Scientist: How does an antibody grip a site made largely of polar and charged side chains, which water already solvates well? Our target, a DsrE/DsrF-like family protein from Pseudomonadota, offers such a site on a proline-containing loop and the adjoining helix.

The target sequence is: MKKLLTTSVLAVALMSPMMVSASEAVDKVLITLTSSEQQTRGMAMVLGNMMQAKGAKVSVLLCDTAGDMALKGHTSEPLKPKDVTPEQLMQKLISGGAKVDVCALYLPNKGVGTDALLSGIGAAKPPVMAAALIDADTRVFNF

The starting antibody Fv is: VH: EVTLKESGPALVKPTQTLTLTCTFSGFSLSAALVRVGWIRQPPGKALEWLANIDADDHKSYNPSLKNRLTISKDTSKNQVVLTMTNMDPVDTATYYCARETDYKFDVWGQGTMVTVSS VL: DIQMTQSPSSLSASVGDRVTITCLASEDIDDELAWYQQKPGKAPKLLIYAASKLQSGVPSRFSGSGSGTDYTLTISSLQPEDFATYYCQQGYASPTTFGGGTKVEIK

Here is the predicted structure of the unmutated complex.
Amino acid sequence: MKKLLTTSVLAVALMSPMMVSASEAVDKVLITLTSSEQQTRGMAMVLGNMMQAKGAKVSVLLCDTAGDMALKGHTSEPLKPKDVTPEQLMQKLISGGAKVDVCALYLPNKGVGTDALLSGIGAAKPPVMAAALIDADTRVFNF
Amino acid sequence: EVTLKESGPALVKPTQTLTLTCTFSGFSLSAALVRVGWIRQPPGKALEWLANIDADDHKSYNPSLKNRLTISKDTSKNQVVLTMTNMDPVDTATYYCARETDYKFDVWGQGTMVTVSS
Amino acid sequence: DIQMTQSPSSLSASVGDRVTITCLASEDIDDELAWYQQKPGKAPKLLIYAASKLQSGVPSRFSGSGSGTDYTLTISSLQPEDFATYYCQQGYASPTTFGGGTKVEIK
Repeated sequence: MKKLLTTSVLAVALMSPMMVSASEAVDKVLITLTSSEQQTRGMAMVLGNMMQAKGAKVSVLLCDTAGDMALKGHTSEPLKPKDVTPEQLMQKLISGGAKVDVCALYLPNKGVGTDALLSGIGAAKPPVMAAALIDADTRVFNF
Repeated sequence: EVTLKESGPALVKPTQTLTLTCTFSGFSLSAALVRVGWIRQPPGKALEWLANIDADDHKSYNPSLKNRLTISKDTSKNQVVLTMTNMDPVDTATYYCARETDYKFDVWGQGTMVTVSS
Repeated sequence: DIQMTQSPSSLSASVGDRVTITCLASEDIDDELAWYQQKPGKAPKLLIYAASKLQSGVPSRFSGSGSGTDYTLTISSLQPEDFATYYCQQGYASPTTFGGGTKVEIK
């Protein structure tokens, strides 16, 4: 018998029978990306796409120079082995339903408006992002 | 409907430069992980990848042919152009352009046969 | 460059037969493997991508399997319209490369 007897909905916080510790998929992931390094940006987007393929709901927050990835006309050098850019991987992630925003400080310090951002990318509001960062059901990864 | 169509000469003499144009419709190069590529097939032989180009003008070439190939695009006309220098009879093949999506070729043109002969 | 070796180079089979075609990559390609069908005088047609995923509009008698370096295309019940040449392609590394092809002939 499992530690958590499944007879009560209110008592199911840890009730996972058979294959007992069968891991529950992480529902939500927030990737924060601040790095200026091409391989770090690339790997963050590779992992984001792979977590999305495994069923996670992925959100991305682009801060500091990483906010440049969200600008229209921005491009960077392709990464081996697939000759793909982090920006291209980010667009795949968005097409799969991920929410991508720049940090609230980005646009005013860059000196541009929201019309400079790629379609579907907005500016995060600090209270919304703070709520996401402390949400018990959201796993946060910083790059 | 997504389409691609190759155009160019059917006959080229040895040493001449081949120029092929791919005209496409029904998709944008700006979509995620989309490229246009060129693949050739000599009569009765296997497929050989030549080059691709993406929306950011990043280009990749088959290393065995790199010094002979140039790929370019005109996004206002939905065209991709392949130039291959110093043609030889061994380059006789059907030349295809294809949409590459997420590293695979999901839509192909009908192909154009190019014969290299004196 | 990653070399793709297909076997057999040709085969003959009857309608209703189960047909298997193998593709060996010279190094691990992490399931970045596609299969194409080509009929005489026609362009190739994508059948399978990501080693095992069926392209939209492709009959379910086609399936792909394998991992690492070893991949297989299976036709569970060969139909007259399946008479064609089949190619594998790796999308893991540039330059993308194709197998030598397998010609399937109907007896």

Colleague: A binder has to replace that water with well-placed polar partners and cover the exposed hydrocarbon. Here the target's loop presents T75, S76, P78 and P81 through T85, and its helix presents Q88, Q91 and K92. Numbering runs sequentially along each chain, without an antibody scheme. Every structure and binding outcome here is computed, and none is measured.

Scientist: What does heavy A32->V, in CDR-H1, do?

Colleague: Predicted affinity is higher, and this mutant becomes the baseline. Like alanine, valine rests against target Q91 and K92, and its extra methyl groups probably cover that part of the helix better. The gain comes even though heavy L33 loses contact with target Q88.

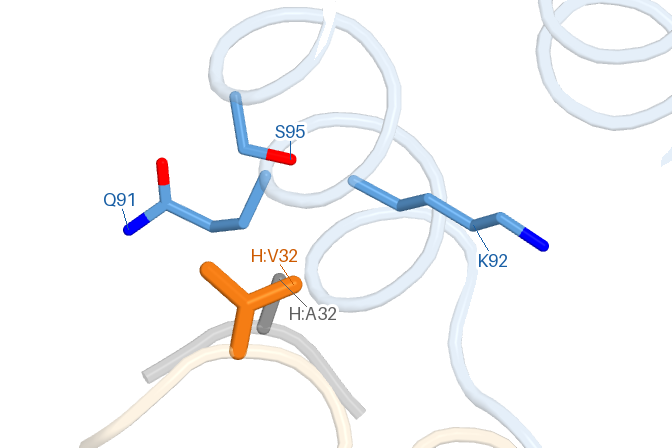
Heavy A32->V beside target Q91, K92 and S95, with the old side chain gray, the new one orange and target residues blue. Dashes in these pictures mark polar contacts in a single prediction; a bond that most other predictions lack is treated as absent in the text.

Scientist: How about heavy D54->N in CDR-H2 with heavy Y103->I in CDR-H3?

Colleague: The modelled interaction gets much weaker. In the baseline, heavy D54 hydrogen-bonds to target Q88, and heavy Y103 lies against target K82. The mutant gives up both a negative charge and a flat ring suited to lining a lysine. It has no reliable predicted pose, and either mutation could be responsible.

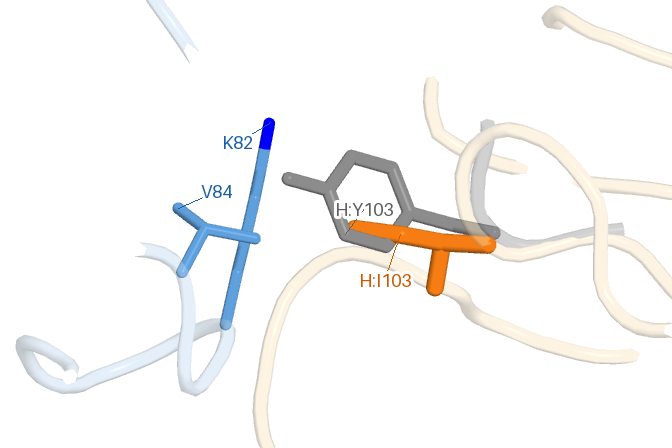
Heavy Y103->I with target K82 and V84.

Scientist: And heavy H58->Y in CDR-H2 together with heavy Y103->L?

Colleague: Predicted affinity is far lower. Heavy H58 normally hydrogen-bonds to the backbone of target S76 and leans on target P78. A longer tyrosine may not reproduce that geometry, while leucine lacks the aromatic face that meets target K82. The mutant's placement is too uncertain to check either idea.

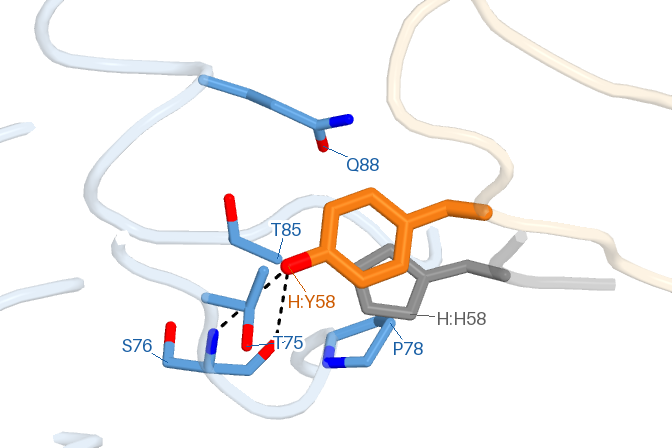
Heavy H58->Y among target T75, S76, P78, T85 and Q88.

Scientist: What happens with heavy R35->Q alone, in CDR-H1?

Colleague: It greatly weakens the modelled interaction. Arginine donates a hydrogen bond to the backbone of target D83. Glutamine can donate too, but it is shorter and neutral, so reach or charge probably matters here. No dependable pose emerges to show where it would sit.

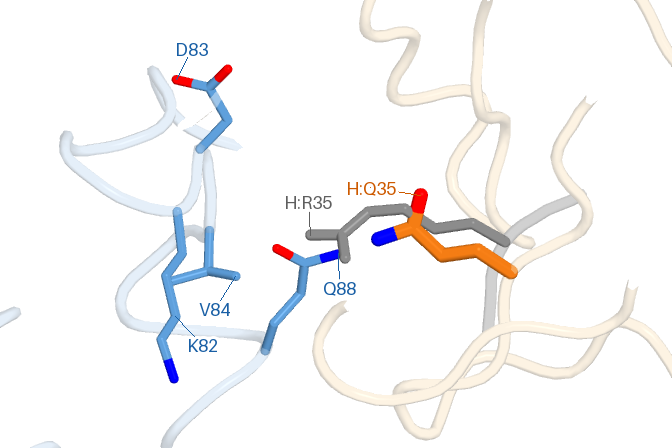
Heavy R35->Q near target K82, D83, V84 and Q88.

Scientist: Suppose heavy R35->F comes with light S94->K, in CDR-L3.

Colleague: Then predicted affinity is much lower. Phenylalanine cannot make arginine's bond to the target D83 backbone, and it only grazes target Q88. Light K94 keeps the backbone-to-backbone hydrogen bond with target P81, but trades serine's hydrogen bond to target D83 for packing against K82 and D83.

The changes spread, too. Heavy H58 leaves target S76 and P78 to bond with Q88, heavy L33 regains contact with that glutamine, and heavy D56 stops resting on target T75. Losing arginine is a plausible cause, given the glutamine mutant, but the lysine may contribute.

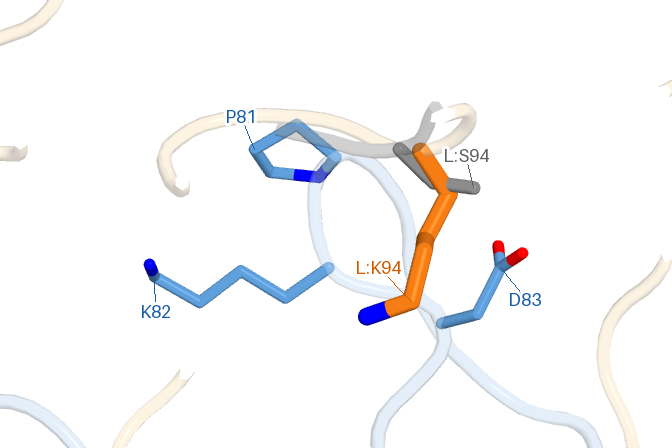
Light S94->K beside target P81, K82 and D83.

Scientist: What about heavy L33->Y, in CDR-H1?

Colleague: The modelled interaction becomes far weaker. Leucine sits against target K92, whose long hydrocarbon stem suits an aliphatic neighbor. Tyrosine's larger, rigid ring may fit poorly beside the helix, although there is no trustworthy pose to confirm that.

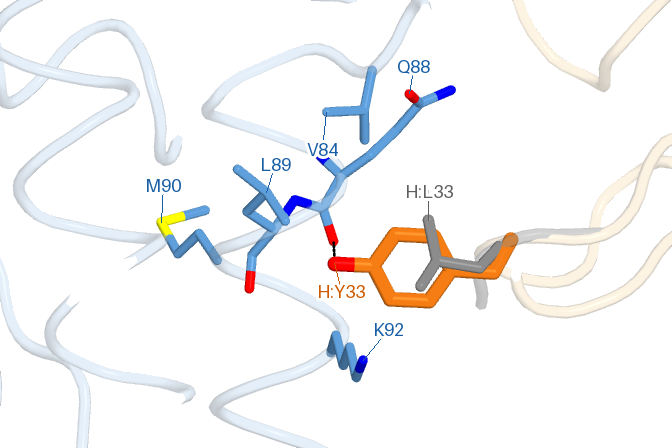
Heavy L33->Y with target V84, Q88, L89, M90 and K92.

Scientist: How do heavy D56->T and heavy H58->M fare together in CDR-H2?

Colleague: They lower predicted affinity sharply. In the baseline, heavy D56 touches and hydrogen-bonds to target T75, while heavy H58 holds target S76 and P78. Threonine drops the charge, and methionine cannot replace histidine's ring nitrogens. Either could loosen this end of the loop, but the mutant cannot be placed with confidence.

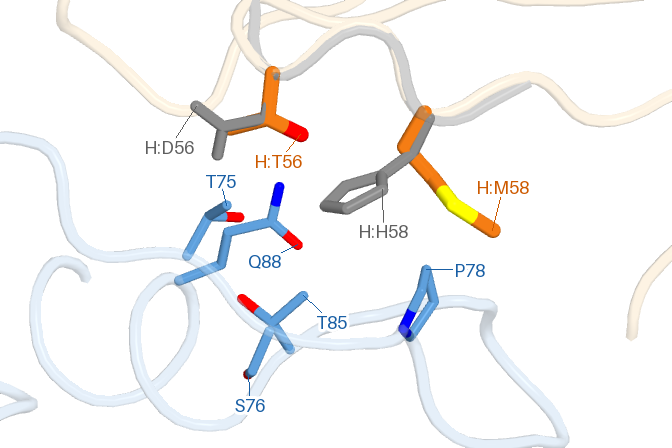
Heavy H58->M and D56->T, laid onto the earlier design's pose, near target T75, S76 and P78.

Scientist: What if we combine the reversion heavy V32->A with light Y92->W, in CDR-L3?

Colleague: Predicted affinity is lower, so the baseline still carries only heavy A32->V. Alanine keeps touching target Q91 and K92, and tryptophan adds target K82 to tyrosine's contact with P81. Those contacts don't explain the decline. It agrees with valine's earlier advantage, but leaves tryptophan's own effect unknown.

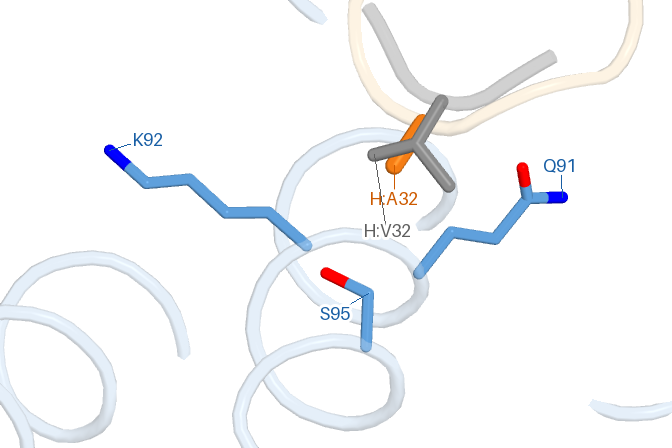
Heavy V32->A beside target Q91, K92 and S95.

Scientist: And light Y92->E with light S94->N?

Colleague: The modelled interaction gets stronger, and both mutations join the baseline. Asparagine preserves serine's backbone bond to target P81 and its hydrogen bond to target D83. Glutamate gives up tyrosine's packing on target P81 and only brushes P81 and K82, though its negative charge may suit that lysine. Elsewhere, heavy D102 now presses against target K92, and heavy Y103 reaches target V84. Neither mutation can be credited separately.

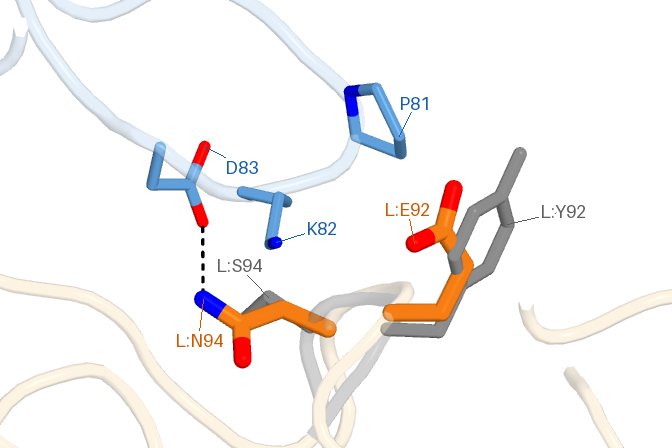
Light S94->N and Y92->E with target P81, K82 and D83.

Scientist: On that baseline, what does heavy L33->N do?

Colleague: Predicted affinity falls a long way. Where leucine fits against target K92, asparagine makes only glancing contact with target Q88 and K92. The two side chains have similar branching, which suggests that leucine's nonpolar surface is what matters.

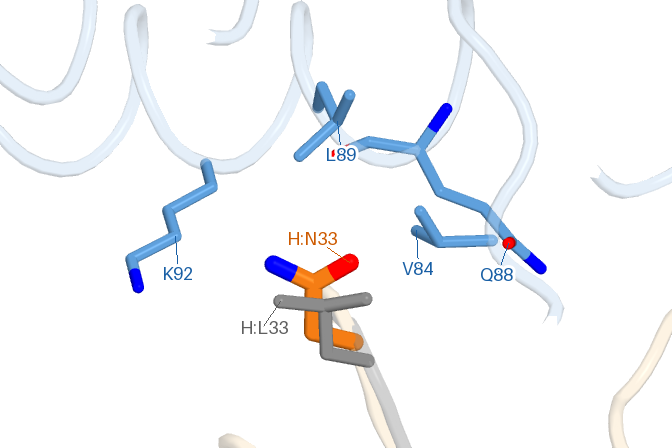
Heavy L33->N near target V84, Q88, L89 and K92.

Scientist: And heavy L33->S?

Colleague: That makes the modelled interaction much weaker as well. Serine scarcely reaches target Q88 and K92, and the packing of heavy D102 on target K92 and of heavy Y103 on target V84 disappears. Taken with tyrosine and asparagine, this suggests that the position needs both moderate size and hydrophobicity. Leucine stays.

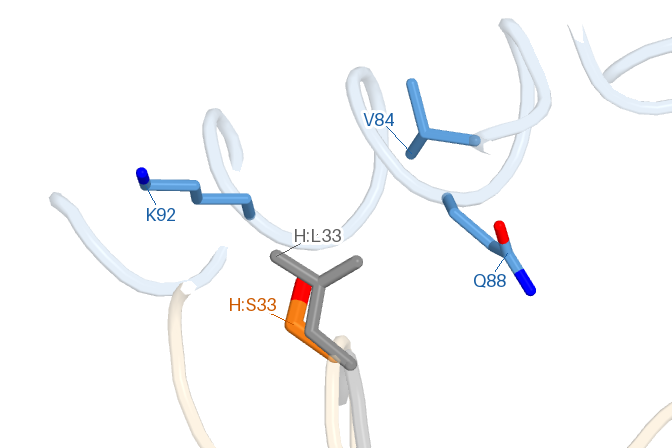
Heavy L33->S with target V84, Q88 and K92.

Scientist: What comes of heavy R35->D plus light N94->E?

Colleague: Far lower predicted affinity. In the baseline, both positions hydrogen-bond to target D83, the arginine through that residue's backbone. Placing carboxylates around an aspartate probably brings repulsion, besides removing side-chain donors. This is only an inference, since the mutant has no convincing pose.

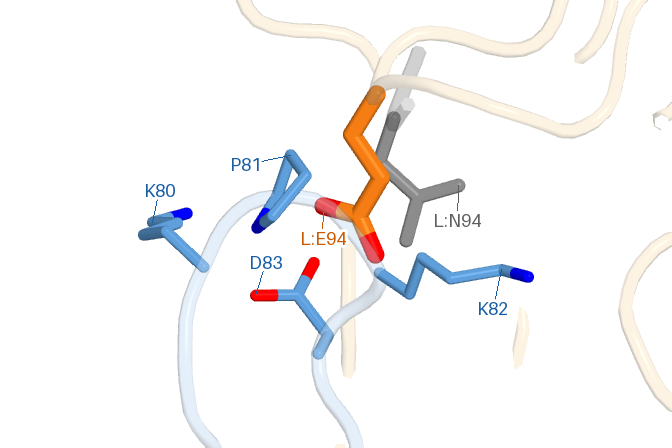
Light N94->E, laid onto the earlier design's pose, beside target K80, P81, K82 and D83.

Scientist: How about two reversions, heavy V32->A and light E92->Y?

Colleague: The modelled interaction gets weaker, so the baseline keeps valine and glutamate. Alanine retains valine's contact with target Q91 but loses K92. Tyrosine, like glutamate, only skims target P81 and K82, and it offers no opposite charge to the lysine. Reduced helix coverage, lost attraction or both could account for the result.

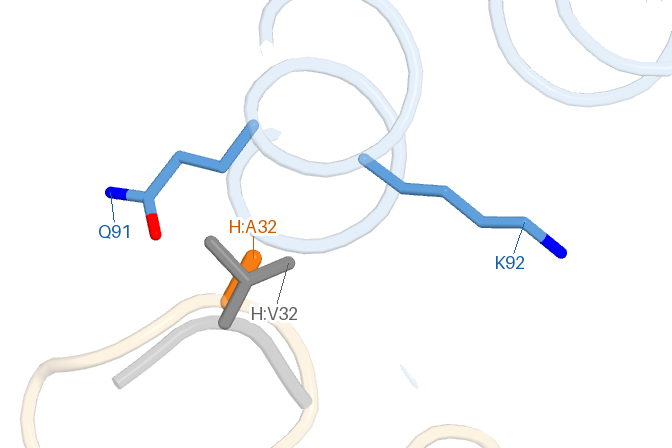
Heavy V32->A with target Q91 and K92.

Scientist: What about heavy Y103->F with light D30->Y, in CDR-L1?

Colleague: Predicted affinity is higher, and both are carried forward. Phenylalanine lies against target K82 and V84 just as tyrosine does, so the hydroxyl seems dispensable. Light D30 has a marginal contact with target M50, while its replacement has no consistent contact with the target. The contacts at these positions don't explain the gain or tell us which mutation supplies it.

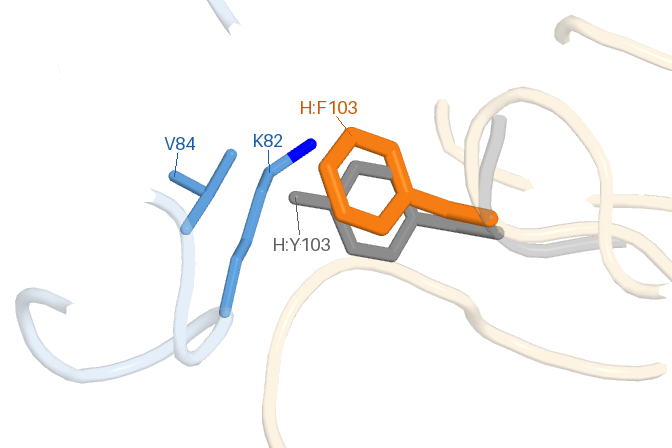
Heavy Y103->F beside target K82 and V84.

Scientist: Which design comes out best overall?

Colleague: The one carrying heavy A32->V and Y103->F with light D30->Y, Y92->E and S94->N. Its predicted affinity is far higher than the starting antibody's, and its interface is modelled with confidence. In this structure, light E92 forms a salt bridge with target K82, light A93 covers target P81, and heavy R35 also hydrogen-bonds to target Q88.

Its sequence is: VH: EVTLKESGPALVKPTQTLTLTCTFSGFSLSAVLVRVGWIRQPPGKALEWLANIDADDHKSYNPSLKNRLTISKDTSKNQVVLTMTNMDPVDTATYYCARETDFKFDVWGQGTMVTVSS VL: DIQMTQSPSSLSASVGDRVTITCLASEDIYDELAWYQQKPGKAPKLLIYAASKLQSGVPSRFSGSGSGTDYTLTISSLQPEDFATYYCQQGEANPTTFGGGTKVEIK

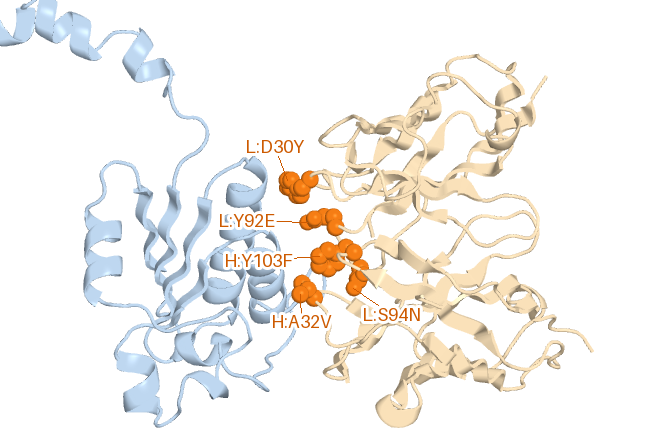
The whole final complex, with the target pale blue, the binder pale orange and side chains that differ from the start as orange spheres.

Scientist: So what does this target want from a binder?

Colleague: The predictions favor meeting target K82 and K92 with nonpolar surface along their stems and acids at their tips. For target K92, that means heavy V32 and L33, with a salt bridge from heavy D102. For target K82, it means an aromatic ring at heavy 103, which also covers target V84, together with light E32 and E92.

They also favor keeping the hydrogen-bond network. The long, positive heavy R35 reaches the target D83 backbone and shares target Q88 with heavy D54. Small, neutral polar residues, heavy S60 and light N94, bond to target D83, and light N94 also pairs its backbone with target P81. Heavy D56 and H58 hold the target's loop at T75, S76 and P78.

The clearest things to avoid are replacing heavy R35 and putting a polar or bulky aromatic residue at heavy 33. Aliphatic residues at heavy 103, charges at light 94 and replacements at heavy 54, 56 or 58 also accompany much lower predicted affinity, but only in paired mutations, so those warnings are less certain.